User: The target is the disulfide bond reductase DsbH.

Target sequence: MKKTLSSIFILLAITTTVNAQNWNTNFQEATAKAAKESKNIILVFSGSDWCAPCIKLEQSIFQSEAFKTFSATDYILVRADFPKRKKNKLSDSQQEQNNELAAMYNPNGYFPLVVVLNAEGKVLGKTGYKNTTPEDYISVLASFTK

Starting minibinder sequence: EEFDMSEEDRKIIEEFLRMVEYYLKGKPSEEALKMWFRYYLDQLEDPKVKERLRKIFEEALAQ

A model of the two together, with the target as the first chain:
């Protein structure tokens, strides 16, 4: 009984780990991984400590099980954050990378901005926060690769 | 005129100028430059530094 319950718990934990998402902050490593695994990239520009629609996007879409399942096999997730508060300040190198990414992929300065790239860094599509279901948001993102 | 500025505010201004430099390598929108200006302005501590920078930025945009 105890070993059987332990095995079920381990299986459930493995299942939840398979659906877990991993947000990268190193863009060069993310593009290399995307190329190696034949995946696209979801690059998100966010203001984690000041941008209300950025926070809503995270909570209602990115943390949903639908988005975790959608993104798990076909995408490398990258977050380019721009905090304002000193306690949240990024390292100089992380801030510099995020600045360069914004100039390249967010020329209009939108927050949030979600950019779908191929492994070579070519833009396949862009969208902002939408107050929609996770499924409807996912449909928009999926349309960029078809 | 010499302007007494904290090291912290100086670093924020230098970071803003680097961001502008990155954007000027392409065709930046005026709205993007305004957004980054507000982002860095809100991090400045000294109200005199804020007001001086605001005036300089507004004059630069008018050109």
């Amino acid at each position: 009984m105890k070993k059987t319950l332990s095995s079920i718990f381990i299986l459930l934990a493995i299942t939840t780990t398979v659906n877990a998402q991993n947000w990268n902050t190193n863009f060069q490593e993310a593009t290399a991984k995307a190329a190696k695994e034949s995946k696209n990239i979801i690059l998100v520009f966010s203001g984690s400590d000041w941008c209300a629609p950025c926070i809503k996007l995270e909570q209602s879409i990115f943390q949903s099980e639908a988005f975790k399942t959608f993104s798990a096999t076909d995408y490398i997730l990258v977050r380019a954050d721009f905090p304002k508060r000193k306690k949240n300040k990024l390292s100089d190198s992380q801030q510099e990378q995020n600045n360069e990414l914004a100039a390249m992929y967010n020329p209009n300065g939108y927050f949030p901005l979600v950019v779908v790239l191929n492994a070579e860094g070519k833009v396949l599509g862009k969208t902002g926060y939408k107050n929609t279901t996770p499924e409807d948001y996912i449909s928009v993102l999926a349309s960029f690769t078809k | 005129e010499e302007f007494d500025m904290s090291e912290e505010d100086r670093k924020i201004i230098e970071e803003f100028l680097r961001m502008v430099e990155y954007y000027l390598k392409g065709k930046p929108s005026e709205e993007a430059l305004k957004m980054w200006f507000r982002y860095y302005l809100d991090q400045l501590e000294d109200p005199k530094v804020k007001e001086r920078l605001r005036k300089i930025f507004e004059e630069a945009l008018a050109q």

Expert: Every structure and every effect on binding described here is computed, not measured.

User: Round 1 makes Arg10Lys, Met19Phe, Glu21Arg and Pro28Met in the binder. What happens?

Expert: Together they are predicted to weaken binding, so the starting design remains the reference, the best so far on which each round builds. Binder Phe19 lies against target Asn99 as methionine did, Met28 reaches target Ala103, and positions 10 and 21 make no lasting contact. However, binder Tyr22 loses its hold on target Glu96 and Asn99, which may outweigh the gain.

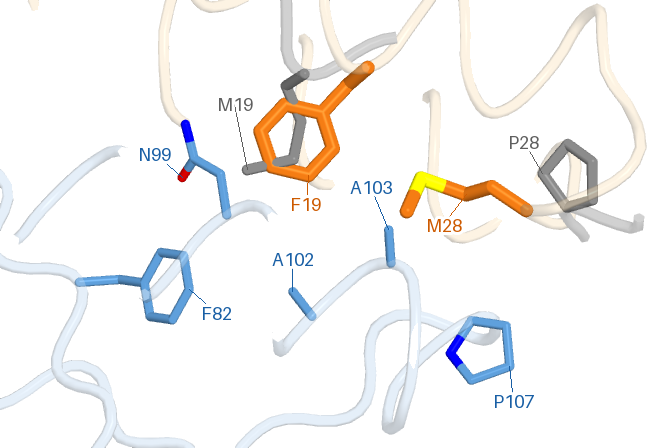
Pro28Met and Met19Phe near target Asn99, Ala103 and Pro107, with old side chains gray, new ones orange and target residues blue. Throughout, dashed lines are the polar contacts of just the one model drawn; the discussion ignores those that don't recur across predictions.

User: What does Met35Ile do in round 2?

Expert: It is predicted to weaken binding greatly. Met35, in the binder's second helix, rests on target Phe111, and with isoleucine no reliable bound arrangement emerges. Both are hydrophobic, so shape is the likely issue: isoleucine is shorter and branches next to the backbone.

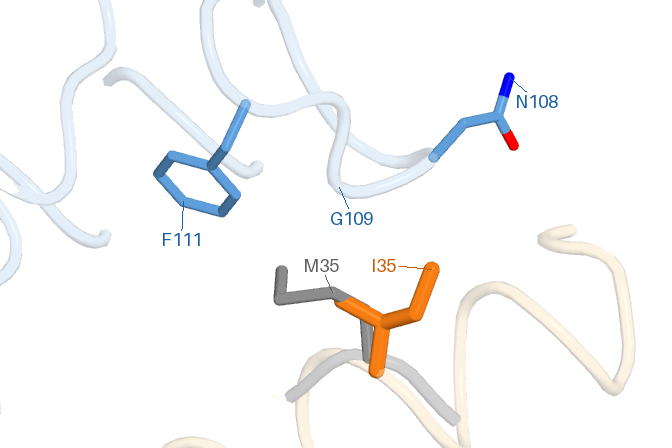
Met35Ile beside target Asn108, Gly109 and Phe111.

User: Round 3 combines Met19Gln, Tyr39Gln and Gln43Glu.

Expert: Predicted binding weakens sharply, and the binder cannot be placed with confidence. In the reference, Met19 touches target Asn99, Tyr39 covers target Phe82, Pro83 and Lys84, and Gln43 also meets that lysine. Losing the ring and the nonpolar methionine could explain it, though the three effects cannot be separated.

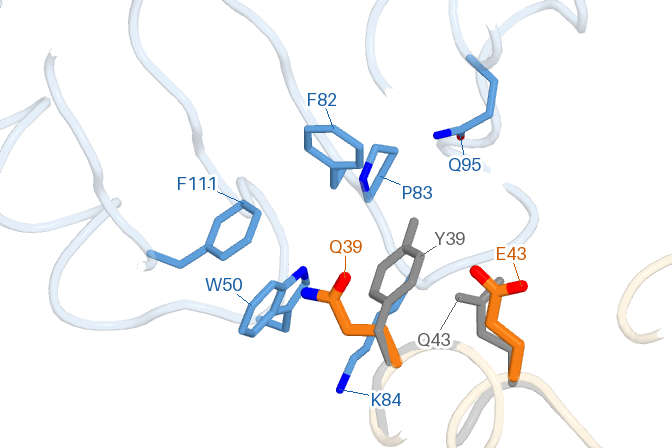
Tyr39Gln and Gln43Glu, overlaid on the reference pose, near target Phe82, Pro83 and Lys84.

User: And Glu15Thr, Tyr23Asn, Pro28Gln and Tyr39Leu in round 4?

Expert: These are predicted to weaken binding by a wide margin. Binder Asn23 keeps none of the tyrosine's contacts with target Ala102, Ala103, Asn106 and Pro107. Leu39 touches target Lys84 and Phe111 but gives up Phe82 and Pro83. The binder shifts and loses salt bridges to target Lys86 and Glu96, and new hydrogen bonds from its Thr15 and Gln28 apparently cannot compensate.

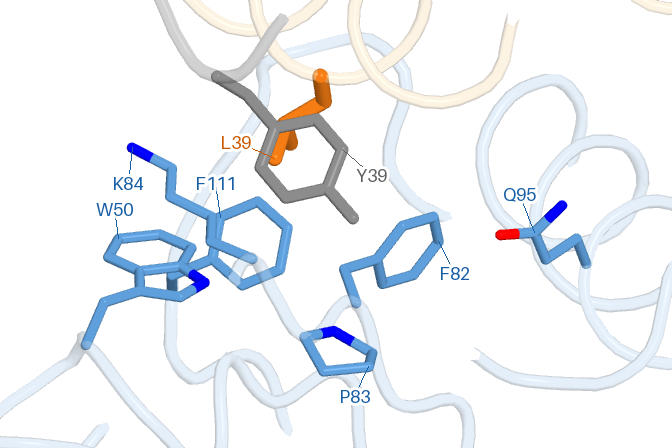
Tyr39Leu among target Phe82, Pro83, Lys84 and Phe111.

User: Round 5 tries Ser6Asp.

Expert: This substitution is predicted to strengthen binding, and the variant becomes the reference. Position 6 lies in a binder loop, and neither serine nor aspartate makes steady contact with the target, so the contacts do not explain the gain.

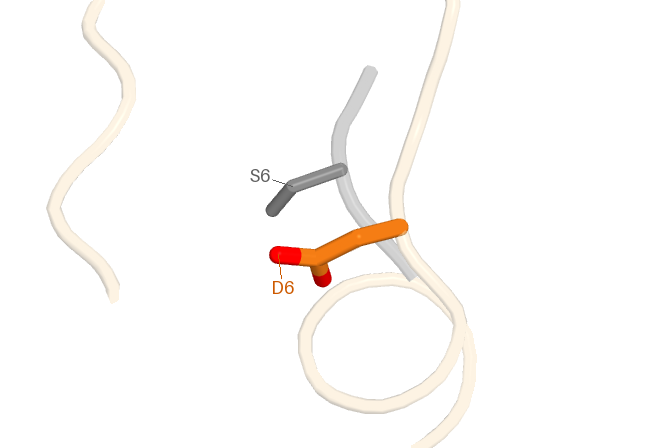
Ser6Asp, with no target residue near enough to show.

User: How do Tyr23Ile, Arg38Lys and Gln43Lys fare in round 6?

Expert: The prediction is weaker binding. Binder Ile23 touches only target Ala103 and cannot form the tyrosine's hydrogen bonds to the target backbone at Ala102 and Asn106. Binder Lys38 has no steady partner, while Lys43 adds a hydrogen bond to target Gln95. Binder Tyr39 also slips off target Trp50 and Pro83, so reduced aromatic packing is a plausible cause.

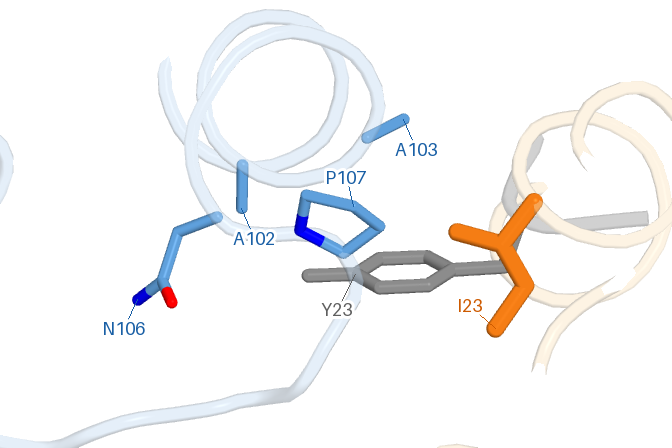
Tyr23Ile facing target Ala102, Ala103, Asn106 and Pro107.

User: Round 7 brings Lys11Tyr, Tyr22Phe and Lys27Arg.

Expert: Binding is predicted to weaken substantially. Binder Tyr11 gives up the lysine's salt bridge to target Asp92 and only grazes the surface. Phe22, lacking a hydroxyl, loses hydrogen bonds to target Glu96 and Glu100, and binder Arg27 finds no stable contact. Polar links seem to be removed here with little in return.

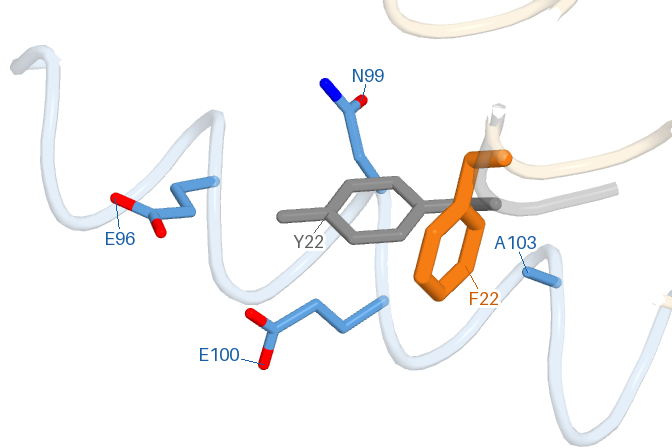
Tyr22Phe beside target Glu96, Asn99, Glu100 and Ala103.

User: What about Met19Phe, Pro28Ile and Ala32Gly in round 8?

Expert: The trio is predicted to strengthen binding, and all three join Asp6 in the reference. Binder Ile28 sits against target Ala103 and Pro107, where proline hardly made contact, and Phe19 stays on target Asn99. Gly32 gives up alanine's packing on target Asn108, but binder Ser29 gains hydrogen bonds to the backbone of target Pro107. Removing the methyl may let the backbones settle together, although no substitution is tested alone.

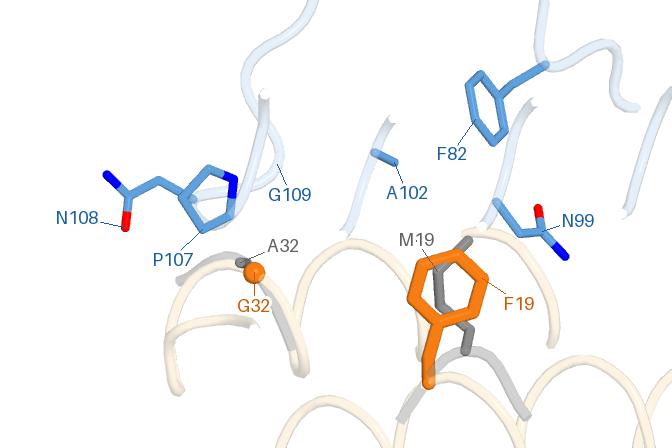
Ala32Gly and Met19Phe near target Asn99, Pro107, Asn108 and Gly109.

User: Round 9 makes Tyr22Leu, Ile28Leu and Met35Trp.

Expert: Much weaker binding is predicted. Binder Leu22 still touches target Ala103, Leu28 trades that alanine for target Asn108, and Trp35 adds target Trp50. Meanwhile binder Phe19 leaves target Asn99, and the bond between the backbones of binder Ser29 and target Pro107 breaks. The bulky indole or the reshaped loop may disturb the fit.

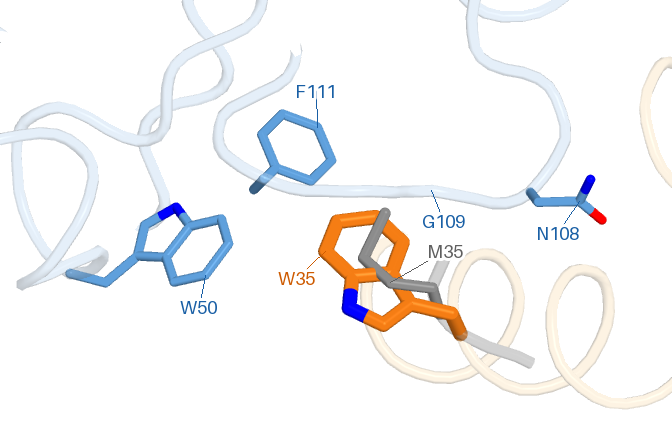
Met35Trp against target Trp50, Gly109 and Phe111.

User: What follows from Arg18Ser, Lys27Pro and Trp36Arg in round 10?

Expert: They are predicted to weaken binding severely, leaving no trustworthy pose. Binder Arg18 and Lys27 only skim the target in the reference, whereas Trp36 nestles against target Phe82, Ala102 and Phe111. Putting a charge into that nonpolar patch is the likeliest problem, though proline may also distort the loop.

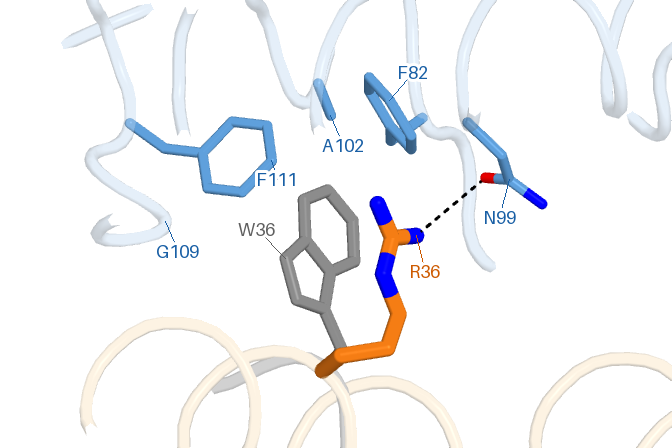
Trp36Arg among target Phe82, Ala102 and Phe111.

User: Round 11 has Glu15Arg, Ile28His and Gly32Asn.

Expert: This set weakens predicted binding considerably. Each new side chain finds a partner: Arg15 pairs with target Asp92, His28 bonds to the backbone of target Ala103, and Asn32 bonds to target Pro107 and Asn108. Yet binder Ser29 loses its hydrogen bonds to target Pro107, suggesting that extra polar contacts are a poor trade for a closely seated loop.

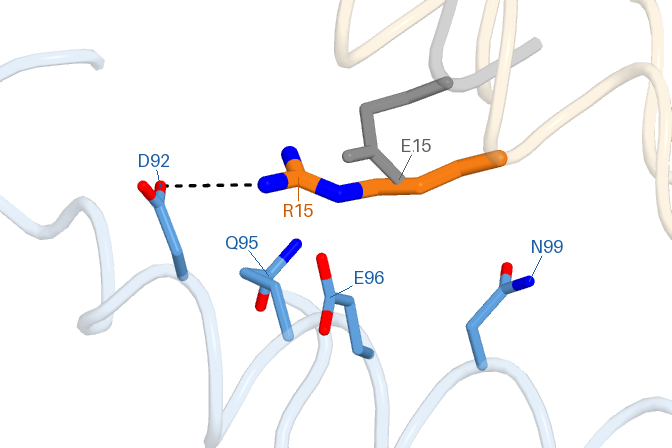
Glu15Arg near target Asp92, Gln95 and Asn99.

User: And Phe19Gln, Gly32Thr and Tyr39Ile in round 12?

Expert: A large weakening of binding is predicted, with no dependable complex to inspect. The binder loses the rings that lay on target Asn99 and on target Phe82, Pro83 and Lys84, while threonine adds bulk beside the target loop around Asn108. Any of these could contribute.

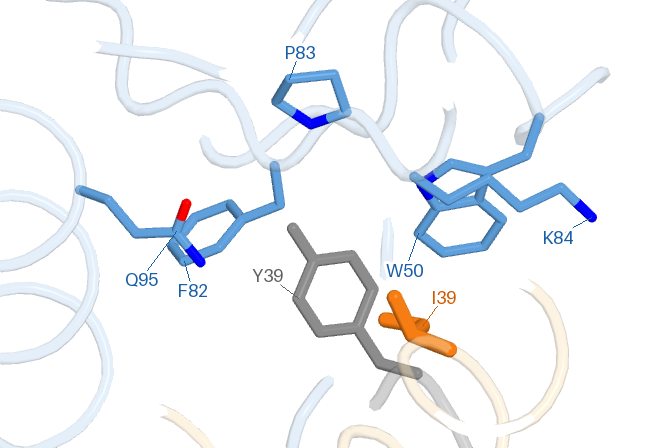
Tyr39Ile beside target Trp50, Phe82, Pro83 and Lys84.

User: Round 13 tries Arg18Gly, Tyr22Arg, Lys27Glu and Gly32Glu.

Expert: Binding is expected to weaken greatly, and the binder's placement becomes uncertain. Glutamate may crowd target Pro107, Asn108 and Gly109, which binder Gly32 just brushes. The binder also loses the Tyr22 ring from target Ala103, and glycine at 18 could loosen its first helix.

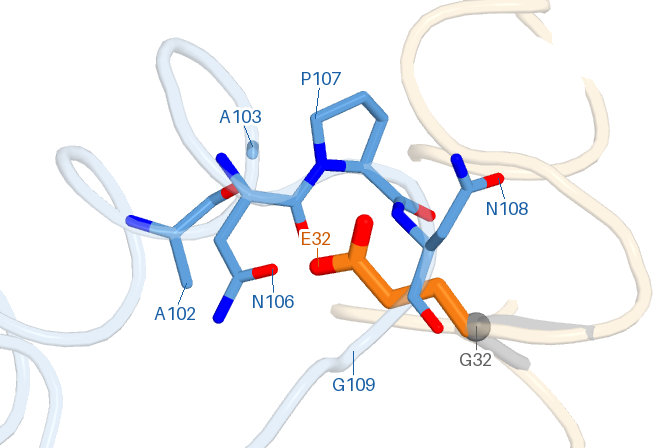
Gly32Glu, overlaid on the reference pose, near target Pro107, Asn108 and Gly109.

User: What do Lys11Tyr, Gly32Trp and Trp36Phe do in round 14?

Expert: They are predicted to weaken binding drastically, with no convincing pose. Tryptophan probably cannot fit where binder Gly32 sits. The smaller ring at binder position 36 may also cover target Phe82, Ala102 and Phe111 less fully, and Tyr11 cannot keep the salt bridge to target Asp92.

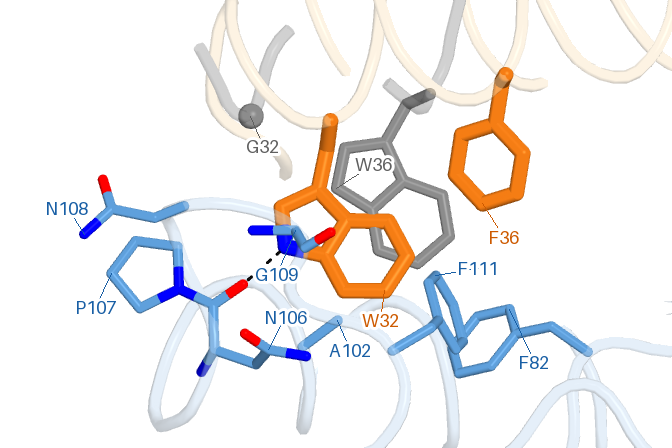
Gly32Trp and Trp36Phe with target Phe82, Ala102, Asn108 and Phe111.

User: Round 15 combines Tyr22Gln, Lys27Val and Gly32His.

Expert: Modelled binding is far weaker, and no bound position is well supported. Histidine places a ring where binder Gly32 approaches the target loop, so crowding is again plausible. Removing binder Tyr22 from target Ala103, or changing the lightly touching binder Lys27, may add to the cost.

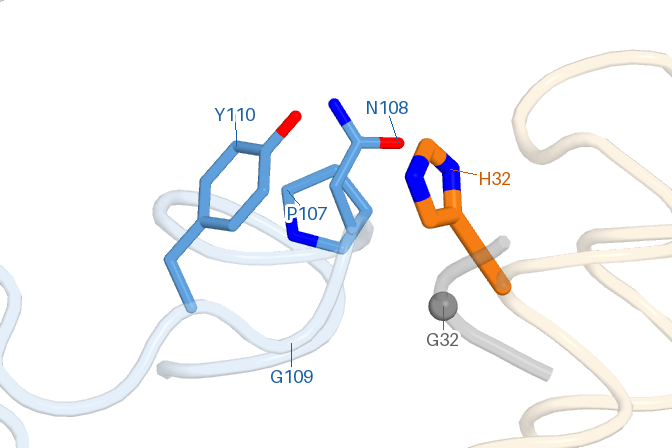
Gly32His beside target Pro107, Asn108, Gly109 and Tyr110.

User: How about Phe19Gln, Met35Gln and Tyr39Val in round 16?

Expert: The combination is predicted to weaken binding heavily, leaving the pose unresolved. Polar glutamines replace the side chains that lay on target Asn99, Gly109 and Phe111. Valine lacks tyrosine's reach and the hydroxyl available to the backbone of target Pro83. Packing probably suffers along both binder helices.

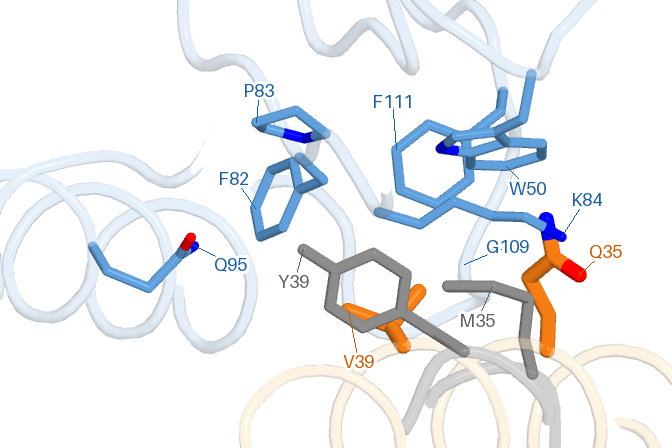
Tyr39Val and Met35Gln near target Phe82, Pro83, Gly109 and Phe111.

User: Round 17 makes Glu14Arg, Glu15His and Lys27Arg.

Expert: Predicted binding strengthens, and all three substitutions enter the reference. Binder His15 keeps the hydrogen bond to target Asn99, adds one to Asp92, and lies against Gln95 and Glu96. Binder Arg27 forms a salt bridge with target Glu100, while Arg14 just reaches target Asp92. This target helix is acidic, so replacing two glutamates plausibly improves the charge match.

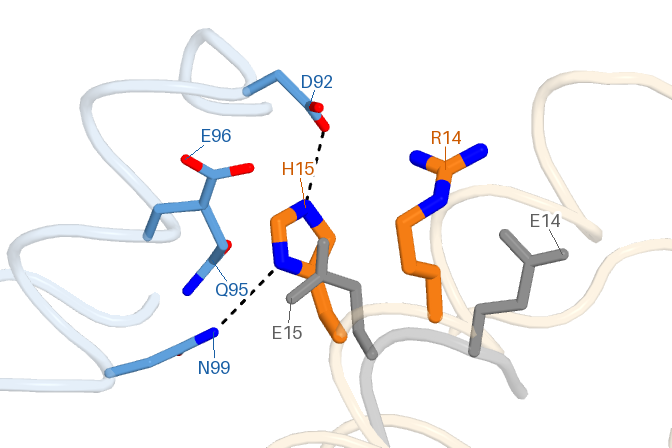
Glu15His and Glu14Arg facing target Asp92, Gln95, Glu96 and Asn99.

User: What does Asp42Gln do in round 18?

Expert: It leaves predicted binding essentially unchanged, so the reference keeps Asp42. A salt bridge to target Lys84 gives way to a hydrogen bond and packing with the same lysine, apparently an even exchange.

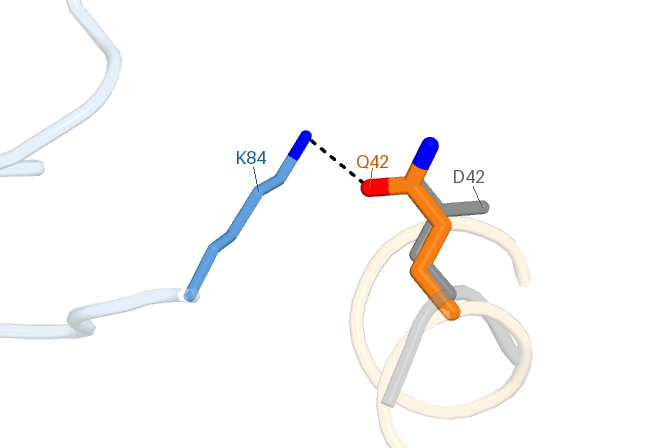
Asp42Gln beside target Lys84.

User: Round 19 brings Lys11Tyr, Tyr22Phe, Ser29Thr and Met35Phe.

Expert: These are predicted to strengthen binding, and all four are kept. Where binder Lys11 hardly reached target Asp92, Tyr11 lies against target Lys89 and Gln95 and hydrogen-bonds to Gln95 and the Leu90 backbone. Binder Phe22 exchanges a hydrogen bond to target Glu100 for packing, and Thr29 preserves serine's bonds to target Pro107 and Asn108. Binder Phe35 meets target Trp50, Gly109 and Phe111, as methionine did, and its ring may suit those aromatic neighbours.

Lys11Tyr and Tyr22Phe also appear in round 7, with the opposite outcome. They may cost less now that binder His15 and Arg27 engage target Asp92 and Glu100.

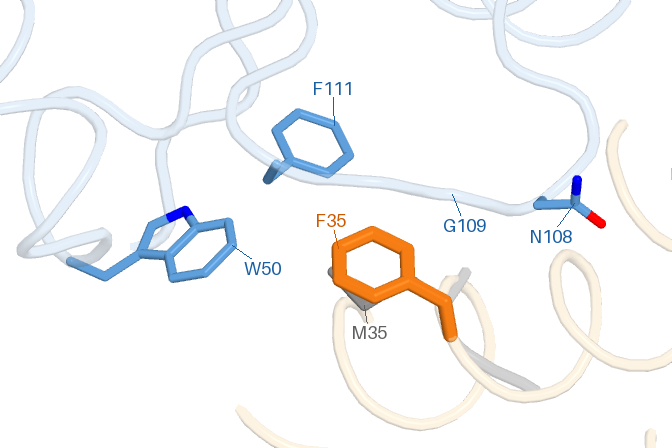
Met35Phe against target Trp50, Gly109 and Phe111.

User: Which design is best overall, and what does this target want from a binder?

Expert: The round 19 design is best, and is predicted to bind far more strongly than the start. It carries the substitutions from rounds 5, 8, 17 and 19.

Final sequence: EEFDMDEEDRYIIRHFLRFVEFYLKGRITEEGLKFWFRYYLDQLEDPKVKERLRKIFEEALAQ

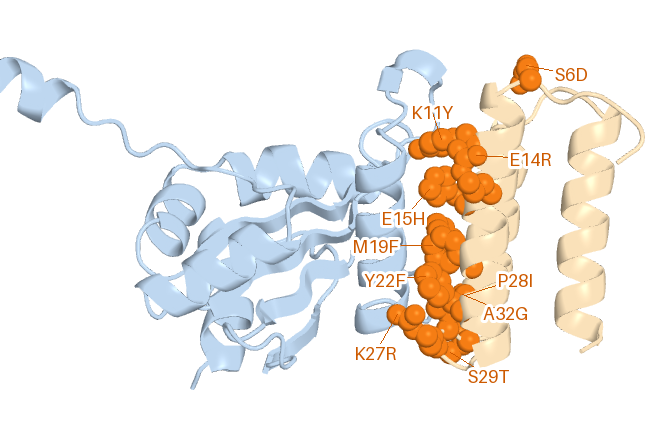
The final complex, with the target pale blue, the binder pale orange and side chains that differ from the start as orange spheres.

The predictions favor an aromatic face on the binder's second helix: Phe35 against target Trp50 and Phe111, Trp36 against target Phe82, Ala102 and Phe111, and Tyr39 across target Phe82, Pro83 and Lys84. Methionine also serves at binder position 35, and either aspartate or glutamine at 42.

Along the first helix and the following loop, they favor binder Arg14, His15, Arg18 and Arg27 opposite the target's acidic Asp92, Glu96 and Glu100. In that setting, binder Tyr11, Phe19 and Phe22 supply packing, and Glu8 pairs with target Lys86. The target loop around Pro107 appears to prefer a close approach, with binder Ile28, serine or threonine at 29, and Gly32.

The predictions argue against isoleucine at binder position 35, replacing Trp36 or Tyr39, and glutamine at 19. Both replacements of binder Tyr23 also accompany weaker predicted binding, as does every residue larger than alanine tried at 32. Most of these lessons come from grouped substitutions, so they support combinations more firmly than individual residues.